Q: What is the target, and where does the binder sit?

A: It is a P-II family nitrogen regulatory protein from Bacteroidota, possibly just one domain. The binder, a nanobody, is modelled against a patch of helices and adjoining loops. Nothing here is measured: all structures and effects on binding are computed.

Q: The target sequence is: MQMIYCTCNVSVLESLLKIIEENKIRAYQVIDQVTAKNKLGAPRFNDPVWPGYNSAVLLQVKDAEKVDRLAKEIKAFNQNAFNESELVTFCSWNLNHYFFD

The starting nanobody is: QVQLQESGGGVVGPGGSLRLACAFSGRTFSSYVIAWFRQTPGEERDFVAAIYWSNGFTSYGDFVEGRFTITRDNAKNTVNLQMNFLKPEDTADYYCAAKPSYFTSGRKHYWGQGTQVTVSS

Here is the predicted structure of the unmutated complex.
Amino acid sequence: MQMIYCTCNVSVLESLLKIIEENKIRAYQVIDQVTAKNKLGAPRFNDPVWPGYNSAVLLQVKDAEKVDRLAKEIKAFNQNAFNESELVTFCSWNLNHYFFD
Amino acid sequence: QVQLQESGGGVVGPGGSLRLACAFSGRTFSSYVIAWFRQTPGEERDFVAAIYWSNGFTSYGDFVEGRFTITRDNAKNTVNLQMNFLKPEDTADYYCAAKPSYFTSGRKHYWGQGTQVTVSS
């Protein structure tokens, strides 16, 4: 069981969610607005100098094949970007405990 | 087959305005990201602006500094770049580009032939 954490600019969120759904991952949580700074692209601090937000998506995925496939597709999505604001950050880690409510 | 056609380039004085248009033939823009790039001779293409057709979100290159606005026109299947407060540094060939926003729609970048913008004193 892995937790996946993705961040992206709000403009990319719809595309990211589409990729997630096409990989048959139907359980995830969206954090609509996140202030962020990354190595590439403009910061998003929601202020006059660095306007706007990123979004975050949290996924809990049991199937390691789905995690690997999603990671590969997001890497390819980033390789197809027009500009650095389209880049998706992806990270994952193992979960010790997971259960539904 | 996808083709992009730019229009609206020309010559303008400093502080002037121009409106570029990009028409997409063969398909609608519905699942595409449409962008403007610019290029001066001997340099790489610079990102100017992009719009996601489906949700209308936009992004701009740093040098734009609020002077340009990218918009979409669903009825005409066009994307427009309104350029205000033009500077001599904005002189370049302006290219429209498009790519699918999802892998199921492909990964190919499409490019127009470009339109020249000249800002001269």
């Amino acid at each position: 069981m892995q937790m996946i954490y993705c961040t992206c600019n709000v403009s990319v969120l719809e595309s990211l969610l589409k990729i997630i759904e096409e990989n048959k991952i139907r359980a995830y949580q969206v954090i609509d607005q996140v202030t962020a700074k990354n190595k590439l692209g403009a910061p998003r601090f929601n202020d006059p100098v660095w306007p706007g937000y990123n979004s975050a998506v949290l996924l809990q995925v049991k199937d390691a094949e789905k995690v690997d496939r999603l990671a590969k597709e997001i890497k390819a999505f980033n390789q197809n970007a027009f500009n650095e604001s389209e880049l998706v950050t992806f990270c994952s880690w193992n979960l010790n405990h997971y259960f539904f409510d | 087959q996808v083709q992009l056609q730019e229009s609206g380039g020309g010559v303008v004085g400093p502080g002037g305005s121009l409106r570029l248009a990009c028409a997409f033939s063969g398909r609608t823009f519905s699942s595409y990201v449409i962008a403007w790039f610019r290029q001066t001779p001997g340099e790489e293409r610079d990102f100017v602006a992009a719009i996601y057709w489906s949700n209308g979100f936009t992004s701009y290159g740093d040098f734009v500094e609020g002077r340009f606005t990218i918009t979409r026109d669903n009825a005409k299947n066009t994307v427009n770049l309104q350029m205000n407060f033009l500077k001599p540094e904005d002189t370049a060939d302006y290219y429209c580009a498009a790519k699918p926003s999802y892998f199921t729609s492909g990964r190919k970048h499409y490019w127009g032939q470009g339109t020249q913008v000249t800002v001269s004193s």

How do they meet?

A: Numbering runs sequentially along each chain, without an antibody scheme. The target's Phe82 lies against the binder's Val33, Ala35, Phe37 and Ala97. The binder's CDR2 loop reaches target Ser11, Glu14 and Glu86, while CDR3 meets Ser15, Lys18 and Asn80. Each candidate changes the working design, the best so far, and is compared with it.

Q: What does changing arginine 107 to glycine do?

A: Predicted binding is about the same, so the starting design stays. In CDR3, Arg107 only grazes target Ala76 and Asn80, and glycine still brushes Asn80. The long, charged side chain seems to contribute little.

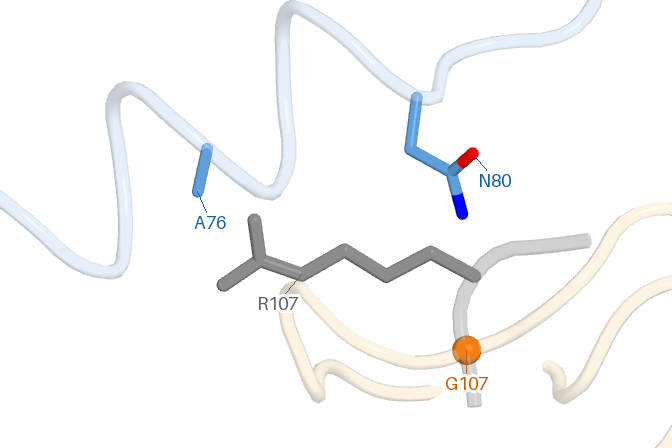
Arginine 107 to glycine near target Ala76 and Asn80, with the old side chain gray, the new orange and target residues blue. These views use one predicted model apiece and draw its polar contacts as dashes; a bond that most other predictions lack is treated as absent in the text.

Q: And phenylalanine 57 to tyrosine, serine 101 to phenylalanine and arginine 107 to glycine together?

A: Computed binding goes up, and this becomes the working design. In CDR3, Phe101 keeps the backbone hydrogen bond to target Ser15 and adds packing against Glu14 and Ser15. In CDR2, Tyr57 still covers target Val10 and Ser11, and Tyr52 gains a hydrogen bond to Asn83. Since Gly107 alone is neutral, the aromatic changes probably matter more.

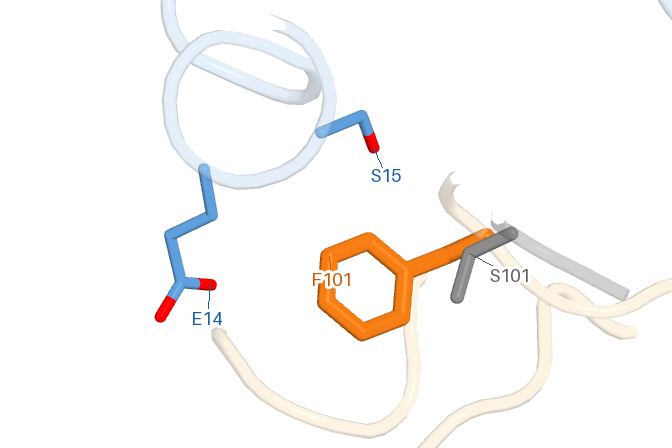
Serine 101 to phenylalanine beside target Glu14 and Ser15.

Q: What about valine 33 to leucine, alanine 98 to phenylalanine and phenylalanine 101 to tyrosine?

A: This candidate is far less likely to bind, by the model, and is dropped. No reliable pose emerges. The binder's Val33 and Ala98 border target Phe82, so larger side chains might crowd it, though Tyr101 could also be responsible.

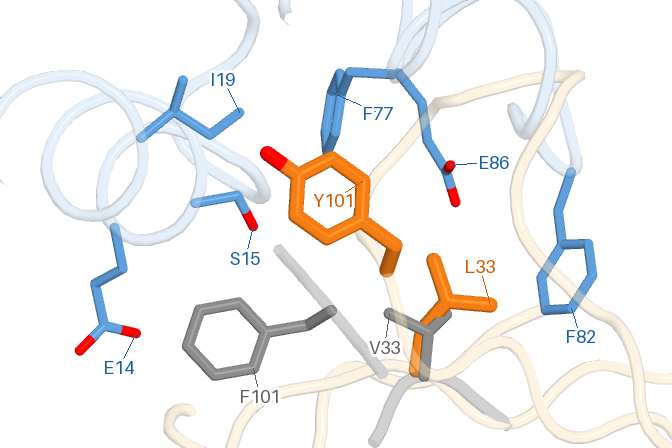
Phenylalanine 101 to tyrosine and valine 33 to leucine, laid onto the earlier pose near target Glu14, Ser15 and Phe82.

Q: How do serine 31 to glutamate, lysine 108 to arginine and histidine 109 to lysine fare?

A: They are predicted to boost binding, and all are kept. Binder positions 31 and 108 make no lasting contact before or after. Lys109 rests on target Asn80 but lacks the histidine's backbone hydrogen bond there and its packing on Phe82. The contacts don't explain the gain.

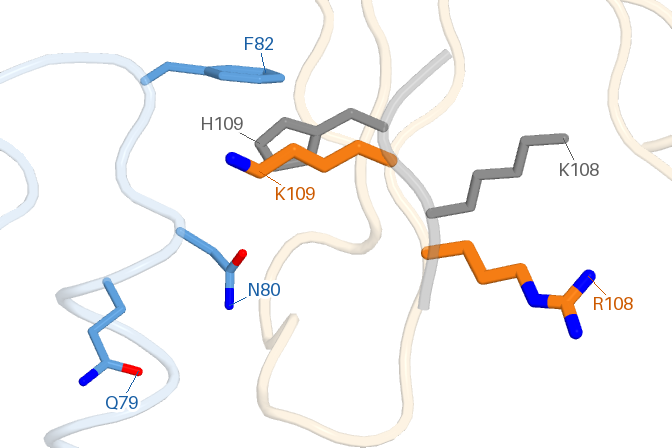
Histidine 109 to lysine and lysine 108 to arginine near target Gln79, Asn80 and Phe82.

Q: What follows from tryptophan 53 to threonine with asparagine 55 to glycine?

A: Predicted binding is stronger, and both CDR2 changes carry forward. Trp53 has no steady contact, whereas the threonine hydrogen bonds to target Glu14, a hydroxyl suiting a carboxylate. Gly55 gives up a bond to the target's Ser11 backbone, while binder Phe103 gains packing on Ala76 and Phe77. Neither change can be credited separately.

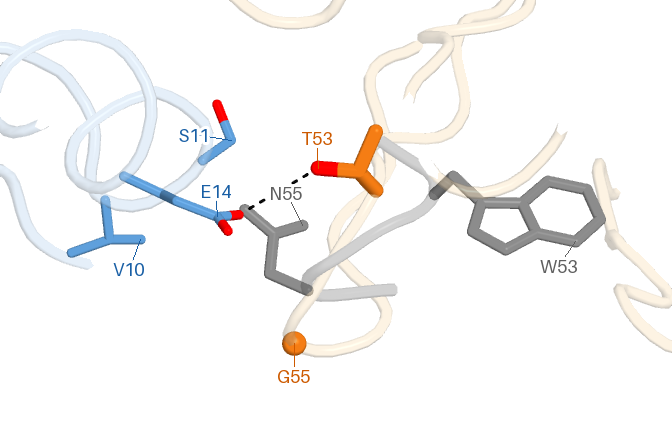
Asparagine 55 to glycine and tryptophan 53 to threonine near target Val10, Ser11 and Glu14.

Q: And serine 54 to arginine with alanine 97 to methionine?

A: Computed binding goes down sharply, so neither is kept. The model finds no dependable pose. Binder Ser54 normally hydrogen bonds to target Glu14, and Ala97 touches Phe82. Both replacements are much longer, and either might not fit.

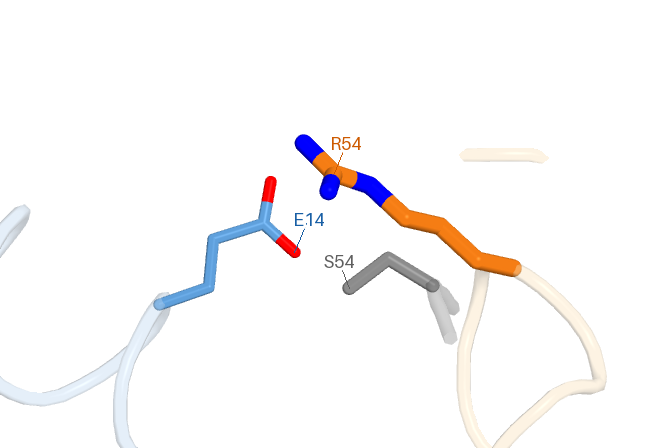
Serine 54 to arginine, laid onto the earlier pose beside target Glu14.

Q: What about valine 33 to leucine, alanine 98 to phenylalanine and lysine 99 to arginine?

A: These are expected to reduce affinity greatly and are discarded. Arg99 preserves the salt bridge to target Glu86 and also reaches Phe77, and Leu33 still meets Phe82. However, binder Ala97 loses Phe82, and Phe101 loses its hold on Glu14 and its bond to Ser15. The added bulk may shift the binder.

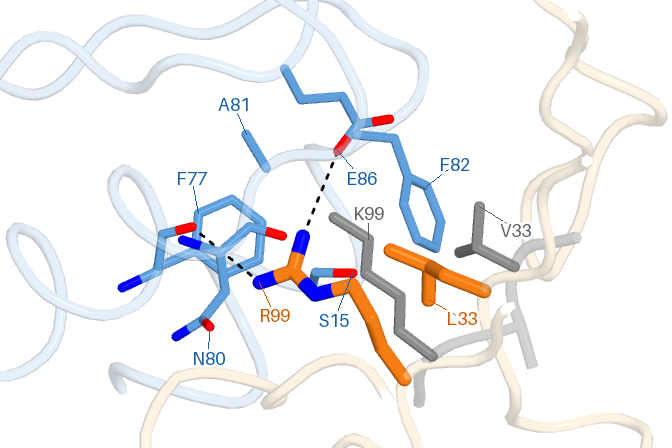
Lysine 99 to arginine and valine 33 to leucine near target Phe77, Asn80, Phe82 and Glu86.

Q: What does proline 100 to histidine do alone?

A: It is expected to enhance affinity and joins the working design. Neither residue steadily touches the target. Binder Lys109 gains a hydrogen bond to the target's Ala81 backbone, while Phe103 leaves Ala76, Phe77 and Asn80. Removing proline's backbone constraint may let CDR3 settle differently.

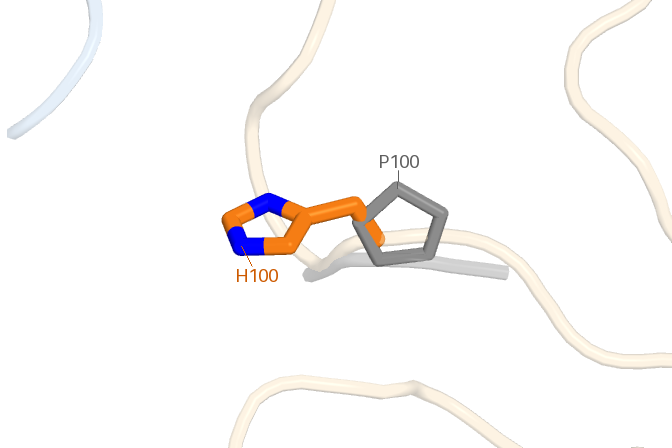
Proline 100 to histidine, with no target residue close enough to draw.

Q: And serine 54 to alanine, lysine 99 to glutamine and glycine 107 to valine?

A: Predicted binding is weaker, so the working design stands. Ala54 touches target Glu14 but cannot hydrogen bond to it. Neutral Gln99 keeps the contacts with target Asn80 and Phe82 but loses the Glu86 salt bridge, and Val107 merely skims Asn80. Losing partners for these acidic residues is a plausible cost.

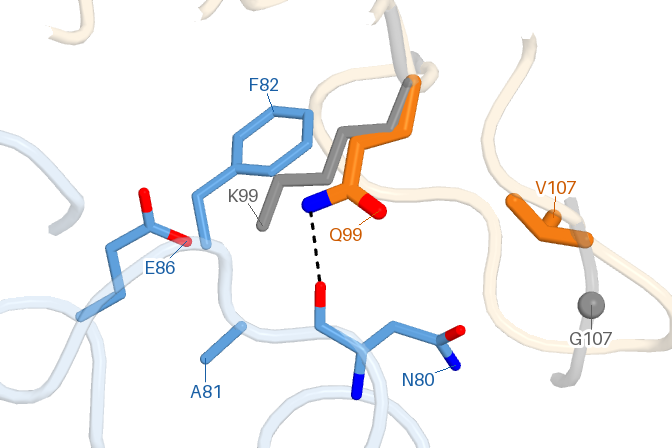
Lysine 99 to glutamine and glycine 107 to valine near target Asn80, Phe82 and Glu86.

Q: How about tyrosine 52 to leucine with threonine 104 to proline?

A: The pair is predicted to diminish binding and is set aside. Tyr52 packs against target Ser11 and Glu86 and hydrogen bonds to Asn83 and Glu86; leucine, lacking the ring and hydroxyl, retains only Ser11. In CDR3, Thr104 by now nestles against target Ile19, Glu73 and Phe77, and proline abandons that patch.

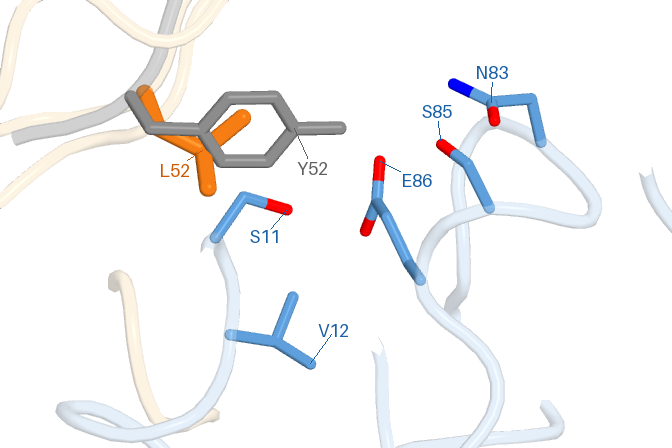
Tyrosine 52 to leucine near target Ser11, Asn83 and Glu86.

Q: What happens with tyrosine 57 to proline and tyrosine 102 to asparagine?

A: The candidate is less likely to bind, by the model, and isn't adopted. Pro57 keeps target Ser11 but loses Val10. Tyr102 spans target Ser15, Lys18 and Glu22, whereas asparagine reaches only Lys18. Broad rings seem to cover these surfaces better, although binder Phe103 picks up some packing.

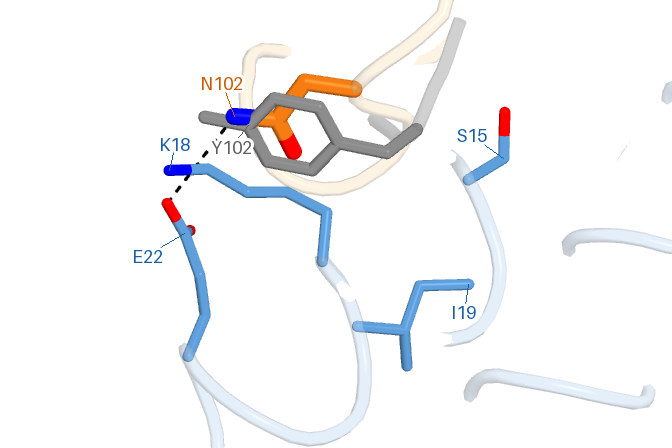
Tyrosine 102 to asparagine beside target Ser15, Lys18 and Glu22.

Q: And alanine 35 to serine, serine 54 to asparagine and tyrosine 57 to phenylalanine?

A: Predicted binding is much weaker, with no trustworthy pose, and the changes are dropped. Ser35 would put a polar group by target Phe82, and Asn54 might disturb the bond to Glu14. Phe57 packs normally in the starting design, making it a less obvious suspect.

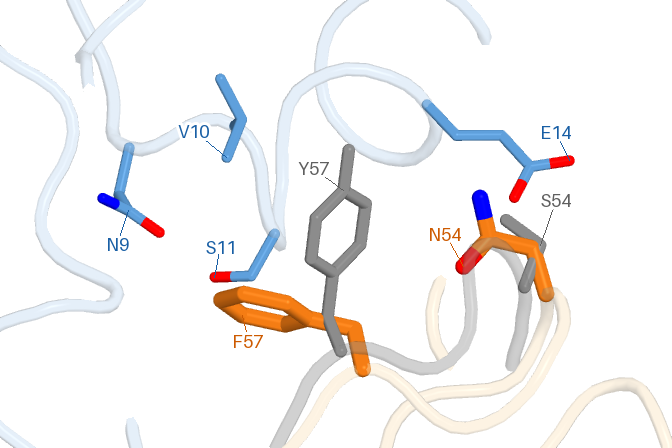
Tyrosine 57 to phenylalanine and serine 54 to asparagine, laid onto the earlier pose near target Val10, Ser11 and Glu14.

Q: What of alanine 35 to glycine, phenylalanine 101 to tyrosine and tyrosine 102 to proline?

A: Computed binding goes down steeply, leaving the working design in place. Without a methyl group, Gly35 hardly reaches target Phe82. Tyr101 hydrogen bonds to target Glu14 but loses the phenylalanine's contacts with Ser15 and Lys18. Pro102 meets Glu14, Ser15 and Lys18 but not Glu22. Both parts of the interface appear disturbed.

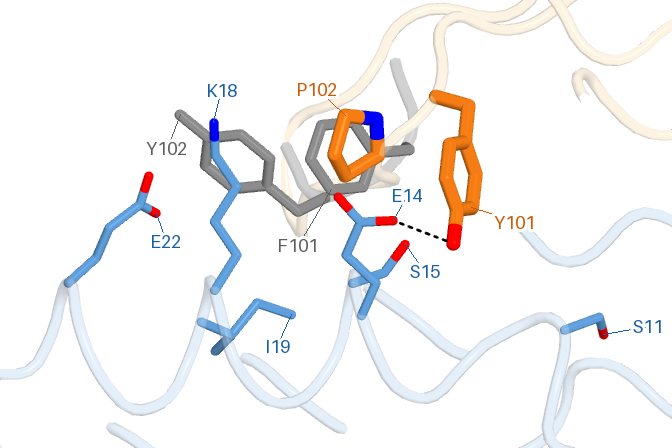
Phenylalanine 101 to tyrosine and tyrosine 102 to proline near target Glu14, Ser15, Lys18 and Glu22.

Q: And isoleucine 34 to methionine, phenylalanine 101 to lysine and lysine 109 to isoleucine?

A: A large drop in predicted binding rules these out. Lys101 forms a salt bridge with target Glu14 but stops packing on Ser15 and Lys18. Ile109 loses the hydrogen bond to the target's Ala81 backbone, and position 34 remains marginal to Phe82. The new charge pair apparently cannot offset the losses.

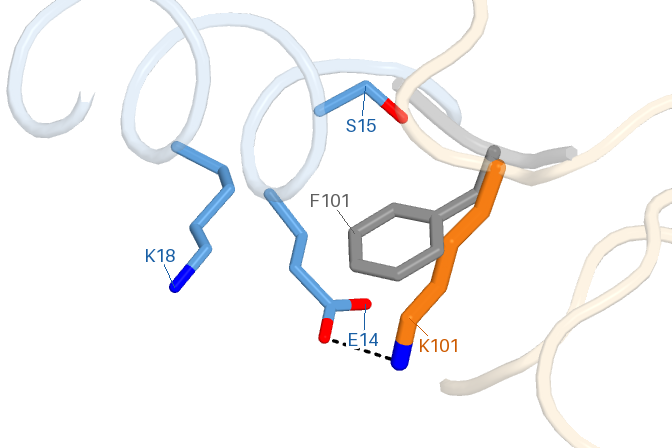
Phenylalanine 101 to lysine beside target Glu14, Ser15 and Lys18.

Q: How do alanine 50 to histidine, serine 54 to lysine and alanine 97 to serine do?

A: They are expected to reduce affinity and are not retained. His50 gains a hydrogen bond to target Asn83 and packs on Glu86, Lys54 forms a salt bridge with Glu14, and Ser97 still touches Phe82. Yet binder Tyr52 loses its Asn83 bond and its packing on Ser11 and Glu86, perhaps displaced by the histidine.

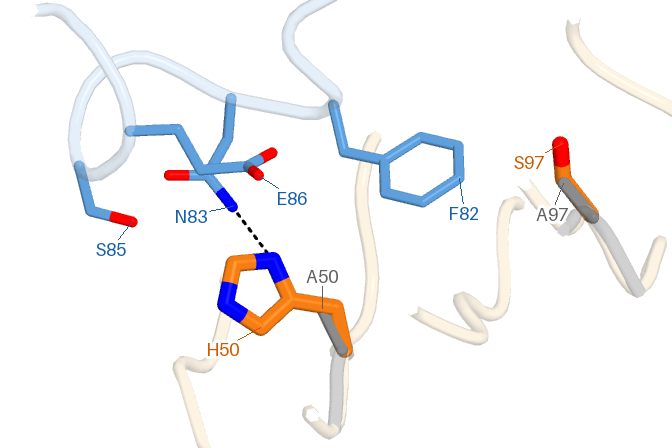
Alanine 50 to histidine and alanine 97 to serine near target Phe82, Asn83 and Glu86.

Q: What about serine 105 to tryptophan?

A: Computed binding is essentially unchanged, and the serine stays. Neither side chain makes steady contact from this CDR3 position, so the large ring seems to find nothing to cover. Binder Thr104 trades target Glu73 for Ala76, and Lys109 loses its Ala81 bond.

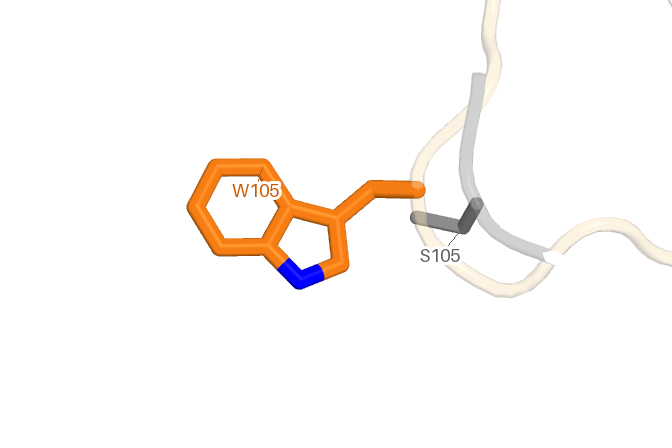
Serine 105 to tryptophan, with no target residue close enough to draw.

Q: And tyrosine 57 to phenylalanine, serine 59 to threonine and phenylalanine 101 to leucine?

A: Predicted binding is weaker, so none carries forward. Each replacement keeps the same target partners: Val10 and Ser11 for Phe57, a faint touch of Asn83 and Ser85 for Thr59, and Glu14, Ser15 and Lys18 for Leu101. Binder Tyr102 loses Ser15 and Lys109 its Ala81 bond, but the contacts reveal no clear cause.

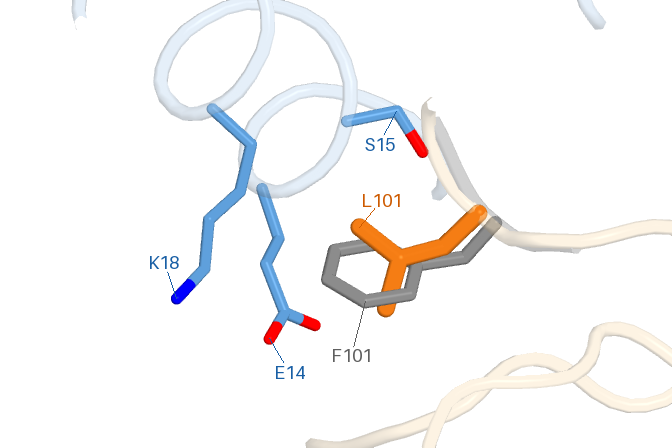
Phenylalanine 101 to leucine beside target Glu14, Ser15 and Lys18.

Q: What comes of tyrosine 52 to glycine, serine 54 to glutamine and tyrosine 57 to methionine?

A: They are predicted to diminish binding severely and are discarded. Gly52 loses all the tyrosine's contacts with target Ser11, Asn83 and Glu86, and Gln54 fails to hold Glu14. Met57 still lies on Val10 and Ser11, suggesting that the cost comes mainly from the other two.

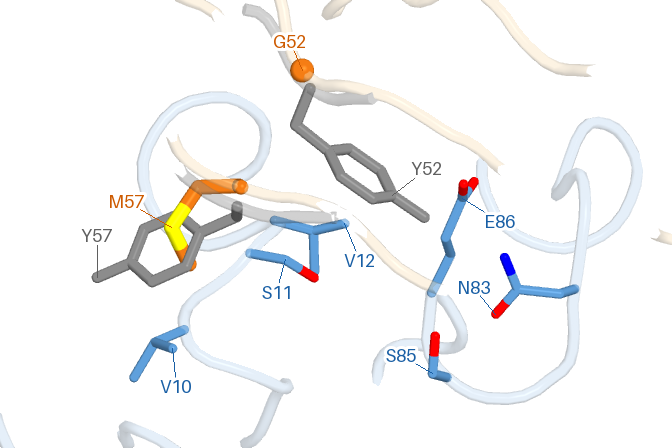
Tyrosine 52 to glycine and tyrosine 57 to methionine near target Val10, Ser11, Asn83 and Glu86.

Q: And alanine 35 to valine with arginine 108 to threonine?

A: This candidate is much less likely to bind, by the model, and is dropped. Val35 touches target Phe82, but binder Val33 and Phe47 lose it, as though the branched side chain pushes the ring out of place. Position 108 only skims target Asn80 either way.

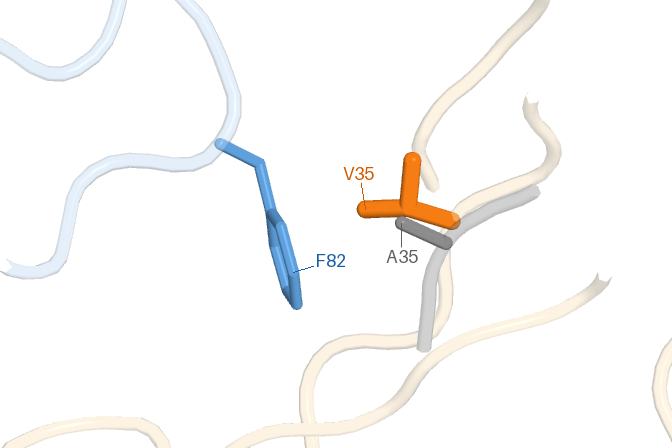
Alanine 35 to valine beside target Phe82.

Q: Which design comes out best?

A: The one formed when proline 100 changes to histidine. It also carries Glu31, Thr53, Gly55, Tyr57, Phe101, Gly107, Arg108 and Lys109. Its predicted binding is far stronger than the starting design's, with a confidently modelled interface.

Its sequence is: QVQLQESGGGVVGPGGSLRLACAFSGRTFSEYVIAWFRQTPGEERDFVAAIYTSGGYTSYGDFVEGRFTITRDNAKNTVNLQMNFLKPEDTADYYCAAKHFYFTSGGRKYWGQGTQVTVSS

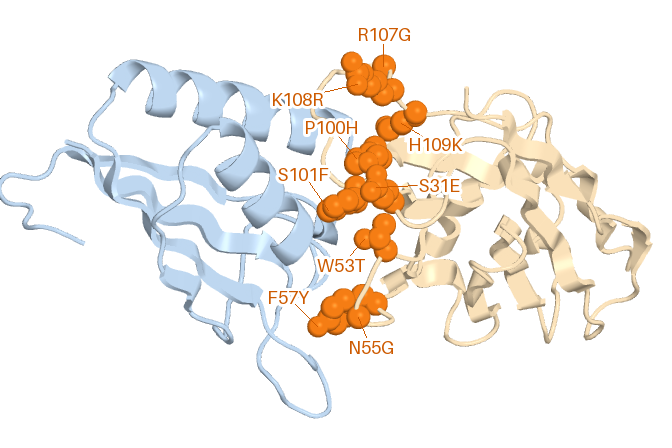
The final complex, with the target pale blue, the binder pale orange and side chains that differ from the start as orange spheres.

Q: What does this target want from a binder?

A: The predictions favor a snug hydrophobic pocket for target Phe82, lined by binder Val33, Ala35, Phe37, Phe47 and Ala97. They favor polar partners for the target's acids: a small hydroxyl at binder Ser54 for Glu14, and Tyr52 and positively charged Lys99 for Glu86. Binder rings Tyr57, Phe101 and Tyr102 cover the target from Val10 to Glu22, Thr104 fits against Ile19 and Phe77, and Lys109 lies along Asn80 to Phe82. Away from the contacts, histidine is favored over proline at binder position 100.

The predictions disfavor resizing the pocket's small residues, removing those rings, or replacing binder Ser54 or Phe101 with lysine to pair with target Glu14. Most of these changes come in groups, so their individual effects remain inferences.